# Shaping a nanobody against a nematode DB domain

The starting design is a 121-residue nanobody that meets a largely helical target through its CDR3 loop and the framework face beside it. The target is the DB domain-containing protein from Rhabditida, a domain of unknown function, and the sequence may cover only part of that protein.

Target sequence: MKCCKERNVDVKCESRCNFDILSRRVLMAMFIGSDPCPQNHGRDLMLCAAQKLDHTACCKLKGVSRTAAGEKCLGFCRMTVDNRFQIDLSMLPCWAVLNDIKDCFKEEIILKVS

Starting nanobody: QVQLVESGGGSVQAGGSLRLSCAASGVTSILDFMGWFRQAPGKQREFVAAINLGDGILYYADSVKGRFTITRDNAKNTMYLQMDSLKPEDTAVYYCNANRTQRYGFPRFYWGQGTQVTVSS

The predicted pose of the binder on its target:
């Protein structure tokens, strides 16, 4: 929420800022351009979901690279401000490990609150 | 700026084969991927197959691996989907797509108008 406001994401994207509740179905719609949230906010939303932090260690433990996309899926785990990770079609298999990635993001949020 | 035209759809009995074609025109040099999605009535559009135009790597959905083959004719900017061992659940509108990677967003997708594939039992 706070991160998305700081980055001035489109109002149509505000509900997508709660990555914990995003379904694979809604995320696919955002990816292919059928969602009302403009595609050009995709990196901002992912950066904010990761809290601008590197979750790679957690993602490796959960086996995030087990998909056909391999280690490309770890890019979603390392969404820092200086990371030049670009999202492309070859990363579609990563949605199969979406919940593992979300769990890693959620674990970091809980730590910050505590 | 990028136009995609599909052809080759039709009706076939289960176990049969069809070959879809997709011709790309316009500013095609900016494209990173070409591929196919499909949509059955009442369902969300789903990924079928794609090719990375830079390195030639092929991608297939698990439901079509071993049955469908994507190929490309670089000289004609035309992509093909050979569909073998067709099943009734393959019935859908098949959409050719192309996309380019964006620095800050999800990929920019371009879509064809779709071609109907019907597989009867």
């Amino acid at each position: 929420m706070k991160c998305c406001k700081e980055r001035n994401v489109d109002v149509k994207c505000e509900s997508r800022c709660n990555f914990d509740i995003l379904s694979r179905r809604v995320l696919m719609a955002m990816f292919i351009g059928s969602d009302p949230c403009p595609q050009n906010h995709g990196r901002d939303l992912m950066l904010c979901a990761a809290q601008k932090l590197d979750h790679t260690a957690c993602c490796k433990l959960k086996g995030v690279s087990r998909t056909a996309a391999g280690e490309k899926c770890l890019g979603f785990c390392r969404m820092t401000v200086d990371n030049r990770f670009q999202i492309d079609l070859s990363m579609l298999p990563c949605w199969a490990v979406l919940n593992d990635i979300k769990d890693c993001f959620k674990e970091e949020i809980i730590l910050k609150v505590s | 700026q990028v136009q995609l035209v599909e052809s080759g759809g039709g009706s076939v009995q289960a176990g049969g084969s069809l070959r879809l074609s997709c011709a790309a025109s316009g500013v095609t040099s900016i494209l990173d991927f070409m591929g196919w999605f499909r949509q059955a009535p009442g369902k969300q559009r789903e990924f079928v197959a794609a090719i990375n135009l830079g390195d030639g790597i092929l991608y297939y959905a698990d439901s079509v691996k071993g049955r469908f083959t994507i190929t490309r004719d670089n000289a004609k900017n035309t992509m093909y989907l050979q569909m073998d061992s067709l099943k009734p659940e393959d019935t859908a509108v098949y959409y050719c797509n192309a996309n380019r990677t964006q620095r800050y967003g999800f990929p920019r997708f371009y879509w064809g108008q779709g071609t109907q594939v019907t597989v009867s039992s």

Nothing here is measured: structures are predicted, and each effect comes from comparing modelled interfaces. Numbering runs sequentially along each chain, without an antibody scheme.

In CDR3, binder F106 lies against target M30, F31, Q39, G42 and I87, with binder P107 beside it. Binder F37, R45, F109 and W111 gather around target I32, while binder F33, F47, A50 and Y59 cover the stretch from target D88 to L92.

All changes are in the binder. Each mutant is built on and compared with the reference, the best design up to that point.

## G54→K

What does a lysine do at this CDR2 position? The mutant comes out ahead in the prediction and becomes the reference. Neither residue keeps a steady contact with the target, so the contacts do not explain the gain.

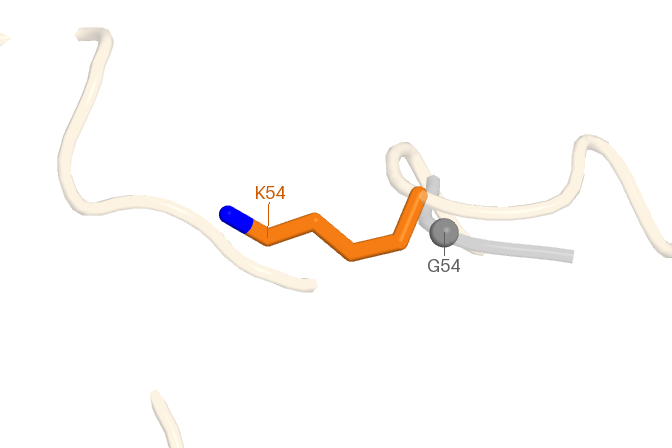
G54→K with no target residue close enough to draw; close-ups show the old side chain in gray, the new in orange and target residues in blue. The close-ups each come from a single predicted structure, whose polar contacts are dashed; a bond that most other predictions lack is treated as absent in the text.

## P107→S

Can serine stand in for this CDR3 proline? The change is predicted to be strongly deleterious. Proline rests on target F31, I87 and D88, and its backbone hydrogen-bonds to target Q39. With serine, the model cannot place the nanobody reliably. The ring probably supplies both a snug fit and a restrained backbone.

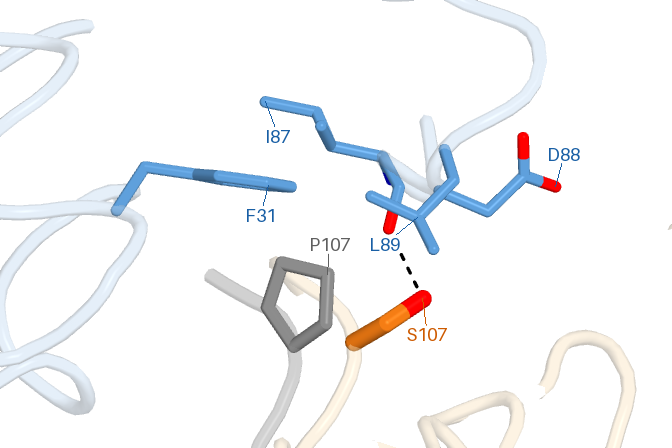
P107→S beside target F31, I87, D88 and L89.

## F106→L

How does leucine compare with phenylalanine here? It comes out far behind in the prediction. F106 sits among target M30, F31, G42 and I87 and shares a backbone hydrogen bond with target Q39, whereas the mutant has no dependable binding mode. Leucine is also hydrophobic, so the size and flatness of the ring may matter.

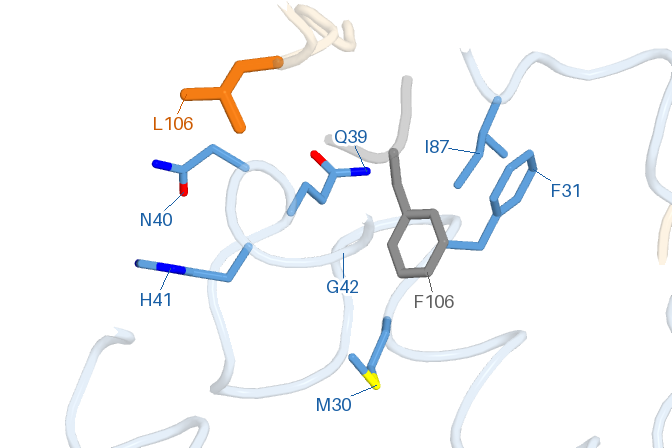
F106→L, overlaid on the earlier pose, near target M30, F31, Q39, G42 and I87.

## Y104→L

What happens when this CDR3 tyrosine becomes leucine? The prediction puts the mutant behind. The backbone hydrogen bond to target R43 disappears, leucine only grazes target N40 and R43, and binder F37 loses touch with target L89. A side chain can evidently influence backbone contacts, perhaps by shifting the loop.

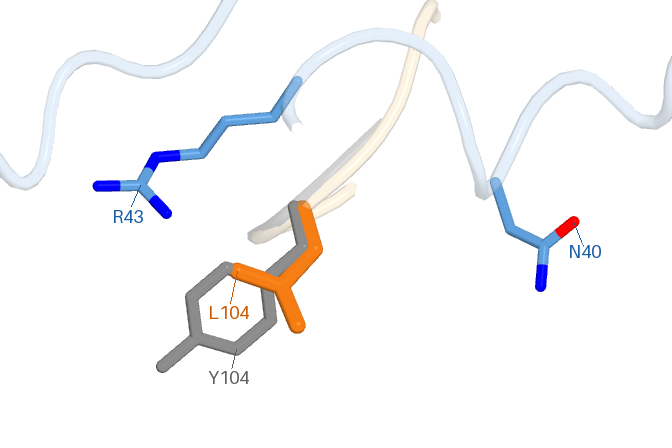
Y104→L beside target N40 and R43.

## Y104→D

How does aspartate fare in the same place? A strongly deleterious effect is predicted, and the docking becomes uncertain. An acid could in principle pair with target R43, but tyrosine's bond to that residue runs between backbones. A nearby opposite charge does not guarantee a salt bridge.

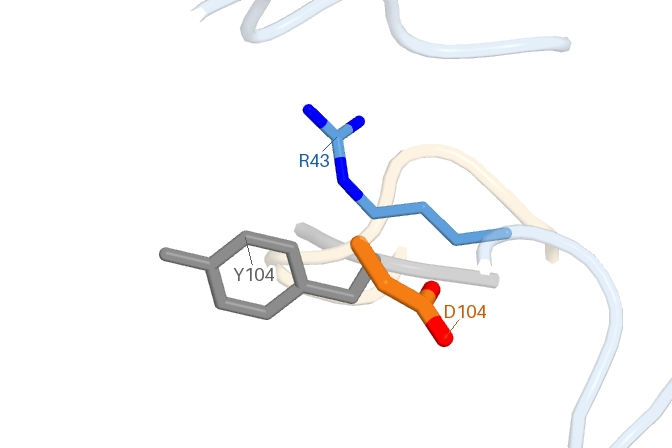
Y104→D beside target R43.

## Y104→P

And what about proline? This mutant falls far behind in the prediction, without a trustworthy placement. Proline has no amide hydrogen and restricts the backbone, either of which could disturb the bond to target R43.

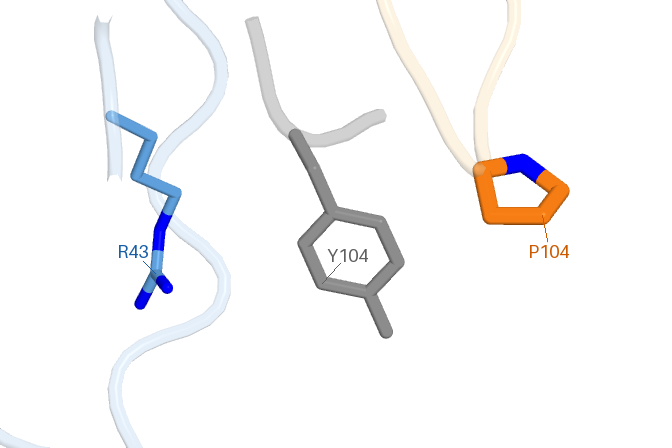
Y104→P, overlaid on the earlier pose, near target R43.

## G105→I

What follows from giving this CDR3 glycine a branched side chain? The change is predicted to be highly beneficial, and the mutant becomes the reference. Glycine only skims the surface. Isoleucine nestles among target G42, R43, M46, M79, F85 and I87 and forms a backbone hydrogen bond with target I87, apparently filling a vacant, largely hydrophobic pocket.

Other contacts rearrange. Binder Q102 gains hydrogen bonds to target Q39 and Q86, and binder F47 reaches target L89. Binder T101 leaves target Q86, and the backbone bonds from binder Y104 to target R43 and binder F106 to target Q39 are lost, so neither bond is indispensable.

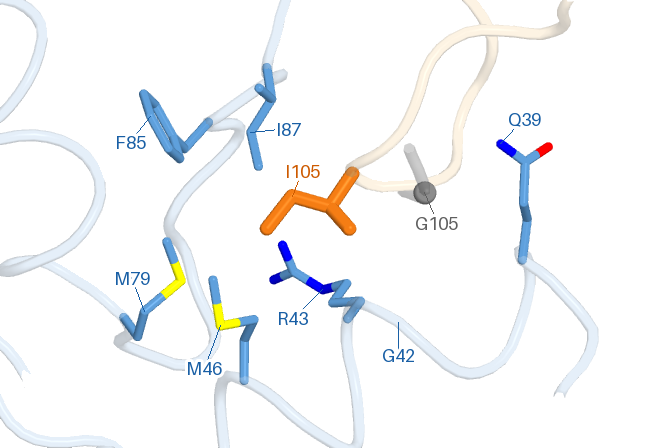
G105→I among target Q39, G42, R43, M46, M79, F85 and I87.

## A50→V

What does valine do at this CDR2 position? It comes out far behind in the prediction. Alanine now only brushes target L89, and with valine the model settles on no convincing arrangement. The extra methyl groups may crowd that leucine.

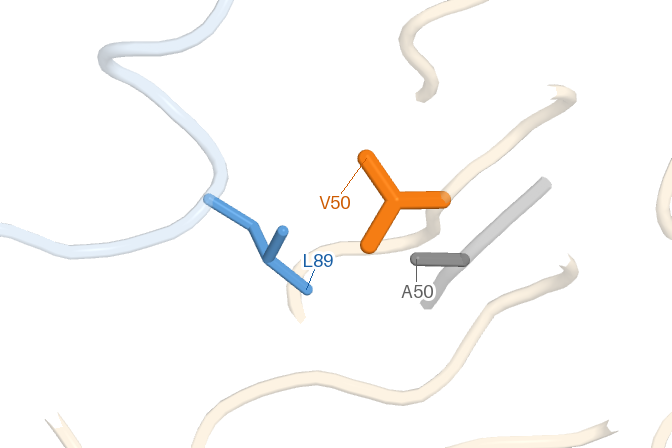
A50→V beside target L89.

## F106→H

Can histidine take over from phenylalanine? The predicted effect is strongly deleterious, leaving the complex poorly defined. In this reference F106 touches target L27, M30, F31, Q39, G42 and I87. Histidine is flat but smaller and more polar. Taken with the leucine result, this suggests a site that needs a large, nonpolar ring.

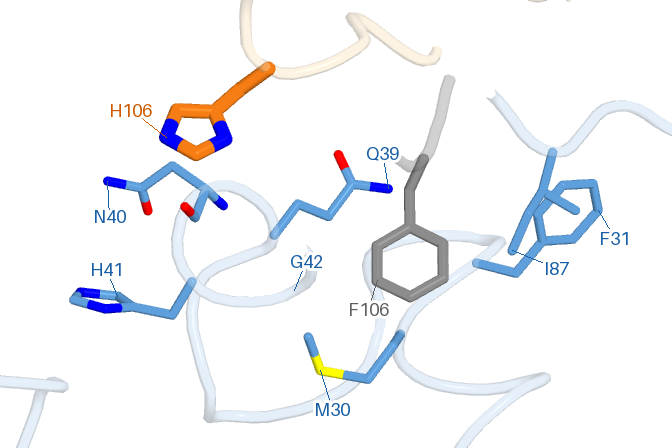
F106→H, overlaid on the earlier pose, near target M30, F31, Q39, G42 and I87.

## T28→I

Does a more hydrophobic residue here in CDR1 matter? The change is predicted to be neutral, and the reference stays. Neither threonine nor isoleucine engages the target consistently, so the added surface has nothing to lie against.

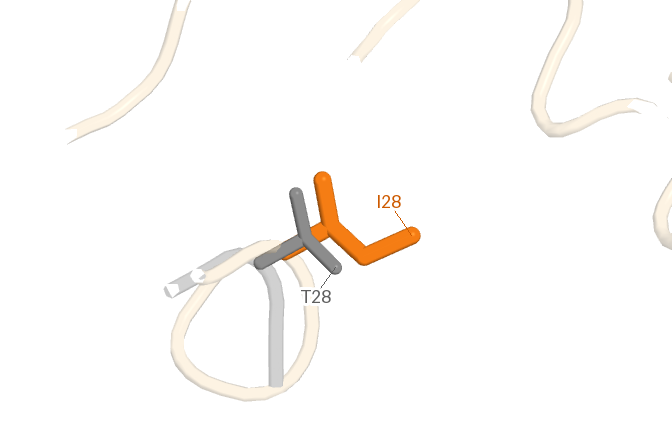
T28→I, with no target residue close enough to draw.

## N99→S and Y104→S

What do two serines in CDR3 do together? The pair comes out ahead in the prediction and is carried forward. Position 99 makes only glancing contact with target L89, before and after. Y104 leans on target N40, whereas S104 lies against target Q39, hydrogen-bonds to its backbone, and uses its own backbone to bond to target Q86. Binder F109 also picks up target L89.

A small hydroxyl side chain plausibly suits this polar edge, but neither change is tested alone, so neither can take the credit. The other substitutions at 104 also predate I105, which limits comparison.

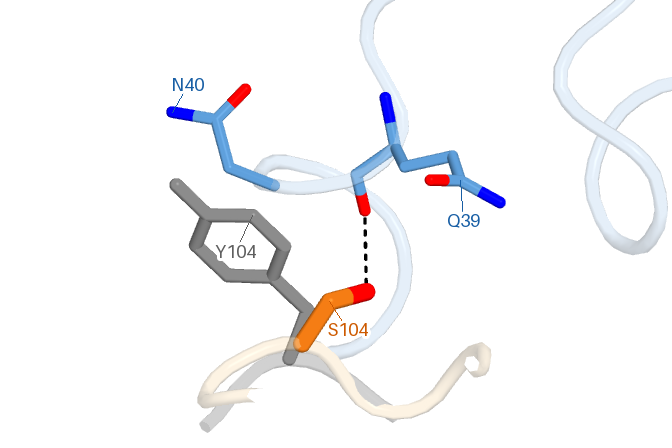
Y104→S beside target Q39 and N40.

## F33→L and P107→S

How do these CDR1 and CDR3 changes combine? They are predicted to be strongly deleterious, and no reliable complex emerges. In the reference, F33 covers target D88 and L89, while P107 touches target F31 and bonds to target Q39. P107→S alone is enough to unsettle an earlier reference, so little can be concluded about leucine at 33.

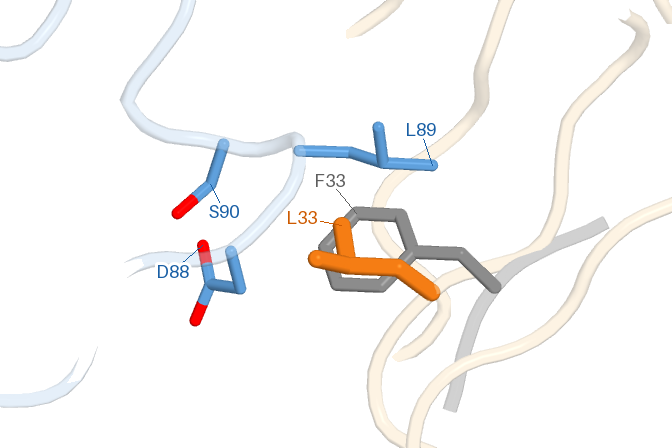
F33→L beside target D88, L89 and S90.

## A50→V with S99 and S104 in place

How does valine fare on the updated reference? Again the prediction leaves it far behind. This time its contacts can be read: valine presses on target L89, which alanine merely skims, but binder F47 loses that leucine and binder S104 loses its bond to target Q86. The added bulk seems to displace more useful contacts.

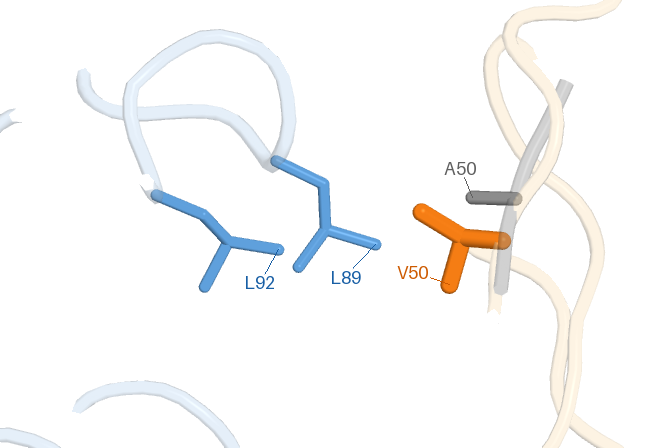
A50→V beside target L89 and L92.

## Y59→R and P107→K

What comes of positive charges in CDR2 and CDR3? The mutant lands far behind in the prediction, its position on the target unresolved. Y59 normally rests on target S90, and P107 on target F31. Losing the proline may be sufficient, as with serine, but the two effects cannot be separated.

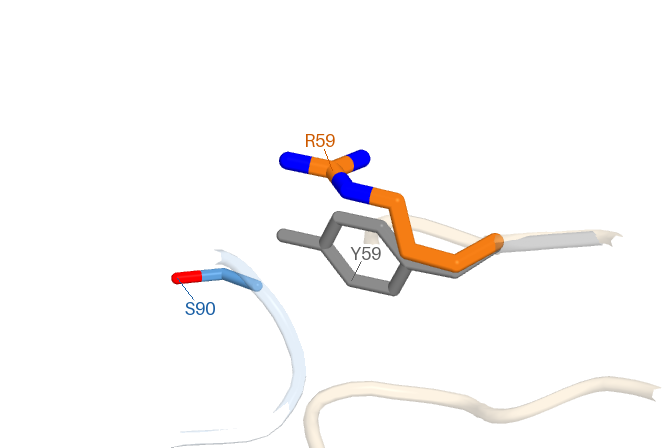
Y59→R, overlaid on the earlier pose, near target S90.

## I105→L

Does it matter where this side chain branches? The swap is predicted to be neutral, so isoleucine stays. Leucine keeps the pocket contacts except target M79, along with the backbone bond to target I87. Binder R103 gains a backbone bond to target R43, while binder Q102 loses its bond to target Q39 and binder S104 its bonds to target Q39 and Q86. Filling the pocket appears to matter more than the exact hydrogen bonds around it.

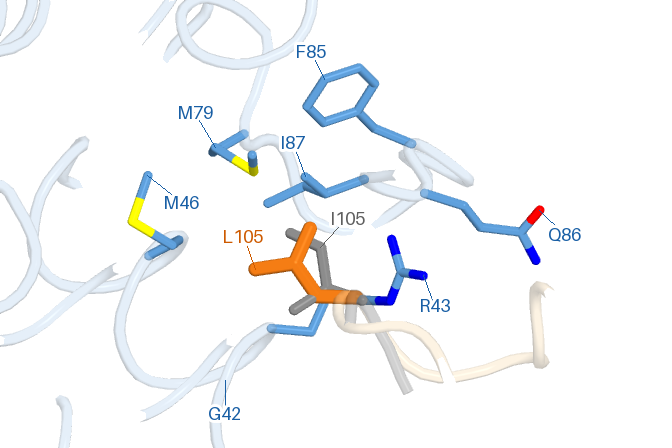
I105→L among target G42, R43, M46, M79, F85, Q86 and I87.

## I105→P and F106→L

What if both of these CDR3 neighbours change? The prediction is strongly deleterious, with no credible docking. Proline is shorter than isoleucine and cannot donate a backbone hydrogen bond to target I87, while leucine removes the ring lying against target M30 and F31. Since F106→L is costly alone, proline's share is unknown.

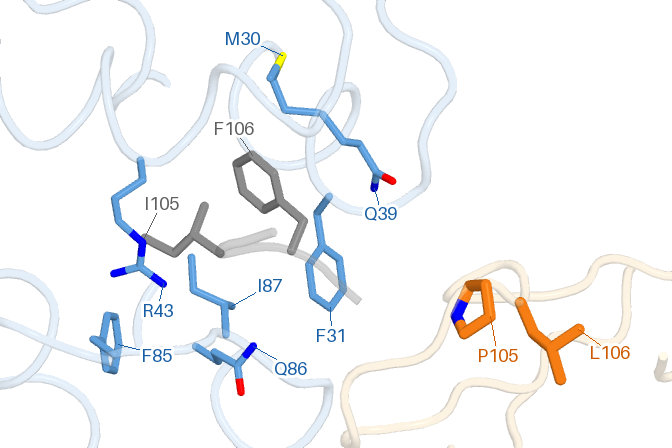
I105→P and F106→L, overlaid on the earlier pose, near target M30, F31, Q39, R43, F85, Q86 and I87.

## F109→R

How does arginine do at this CDR3 position? It comes out behind in the prediction. Phenylalanine spans target F31, I32 and L89. Arginine keeps the first two and hydrogen-bonds to the backbone of target F31, but loses target L89. Binder W111 gains a bond to the backbone of target I32, and binder F106 reaches target I21. These additions apparently do not repay putting a charge on a hydrophobic patch.

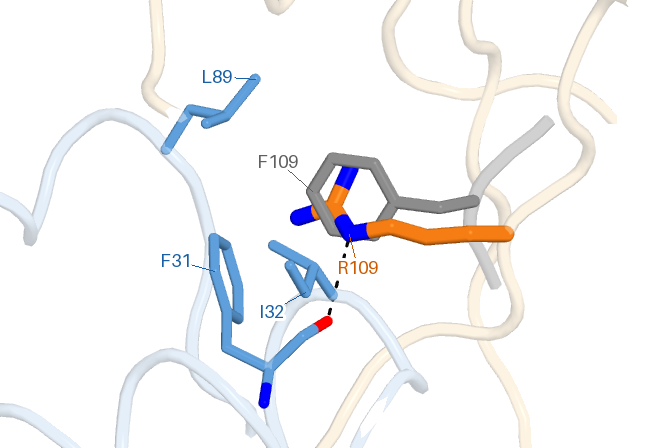
F109→R beside target F31, I32 and L89.

## F33→M and S99→G

What results from methionine in CDR1 with glycine in CDR3? The pair is predicted to be strongly deleterious, and the binding mode becomes unclear. F33 lies on target D88 and L89, and S99 lightly touches target L89. Losing the ring, loosening the loop, or both could be responsible.

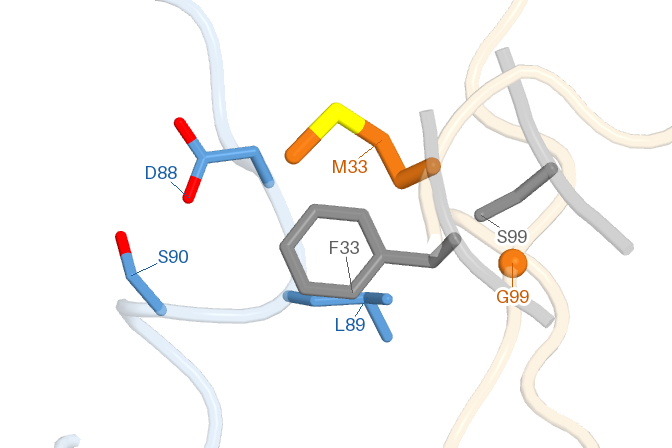
F33→M and S99→G near target D88, L89 and S90.

## F33→Y and P107→M

How does tyrosine at 33 pair with methionine at 107? The mutant trails far behind in the prediction and cannot be placed with confidence. Tyrosine retains a ring for target D88 and L89, and methionine offers target F31 a nonpolar partner but lacks proline's rigidity. Losing proline is a plausible cause, though the added hydroxyl cannot be cleared.

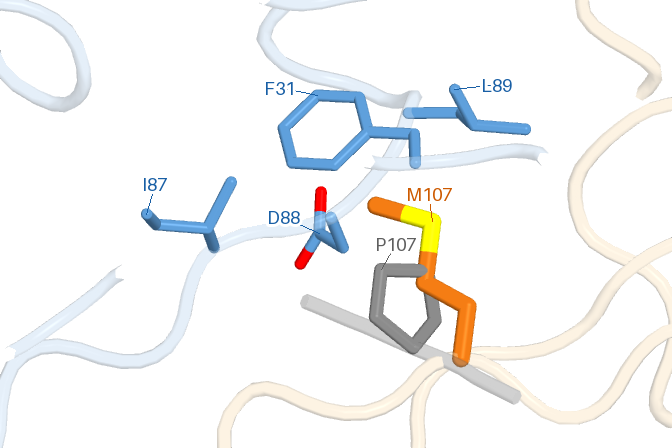
P107→M beside target F31, I87, D88 and L89.

## The resulting design

The best design carries G54→K, N99→S, Y104→S and G105→I. It comes out far ahead of the start in the prediction, with a confidently modelled interface.

Final nanobody: QVQLVESGGGSVQAGGSLRLSCAASGVTSILDFMGWFRQAPGKQREFVAAINLKDGILYYADSVKGRFTITRDNAKNTMYLQMDSLKPEDTAVYYCNASRTQRSIFPRFYWGQGTQVTVSS

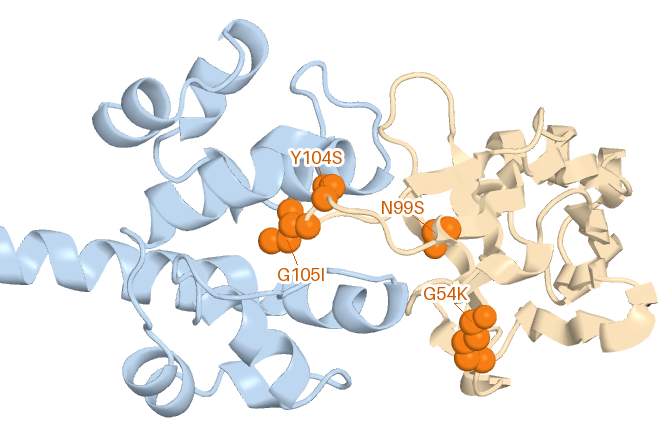
The final complex, with the target in pale blue, the binder in pale orange and side chains that differ from the start as orange spheres.

## What this target wants from a binder

The predictions favor a CDR3 centred on three residues. Binder position 105 takes isoleucine or leucine to fill the pocket lined by target M46, M79, F85 and I87. Position 106 prefers phenylalanine against target L27, M30 and F31. Position 107 prefers proline, since every mutant replacing it falls far behind.

Around this core, the predictions favor phenylalanine at binder 109 and a small alanine at 50. Binder F37, F47 and W111 extend the hydrophobic cover over target I32, L89 and L92, though they are never varied. F33 and Y59 are reasonable to keep, but are only changed in pairs. At the polar edge, binder Q102 and S104 bond to target Q39 and Q86, with S104 supported only alongside S99. K54 is favored for reasons the contacts do not reveal.

The predictions argue against a smaller or more polar residue at binder 106, extra bulk at 50, arginine at 109 and, at least in the earlier loop, leucine, aspartate or proline at 104. Filling vacant hydrophobic space brings the largest predicted gain, while new contacts that displace existing ones can leave a design behind.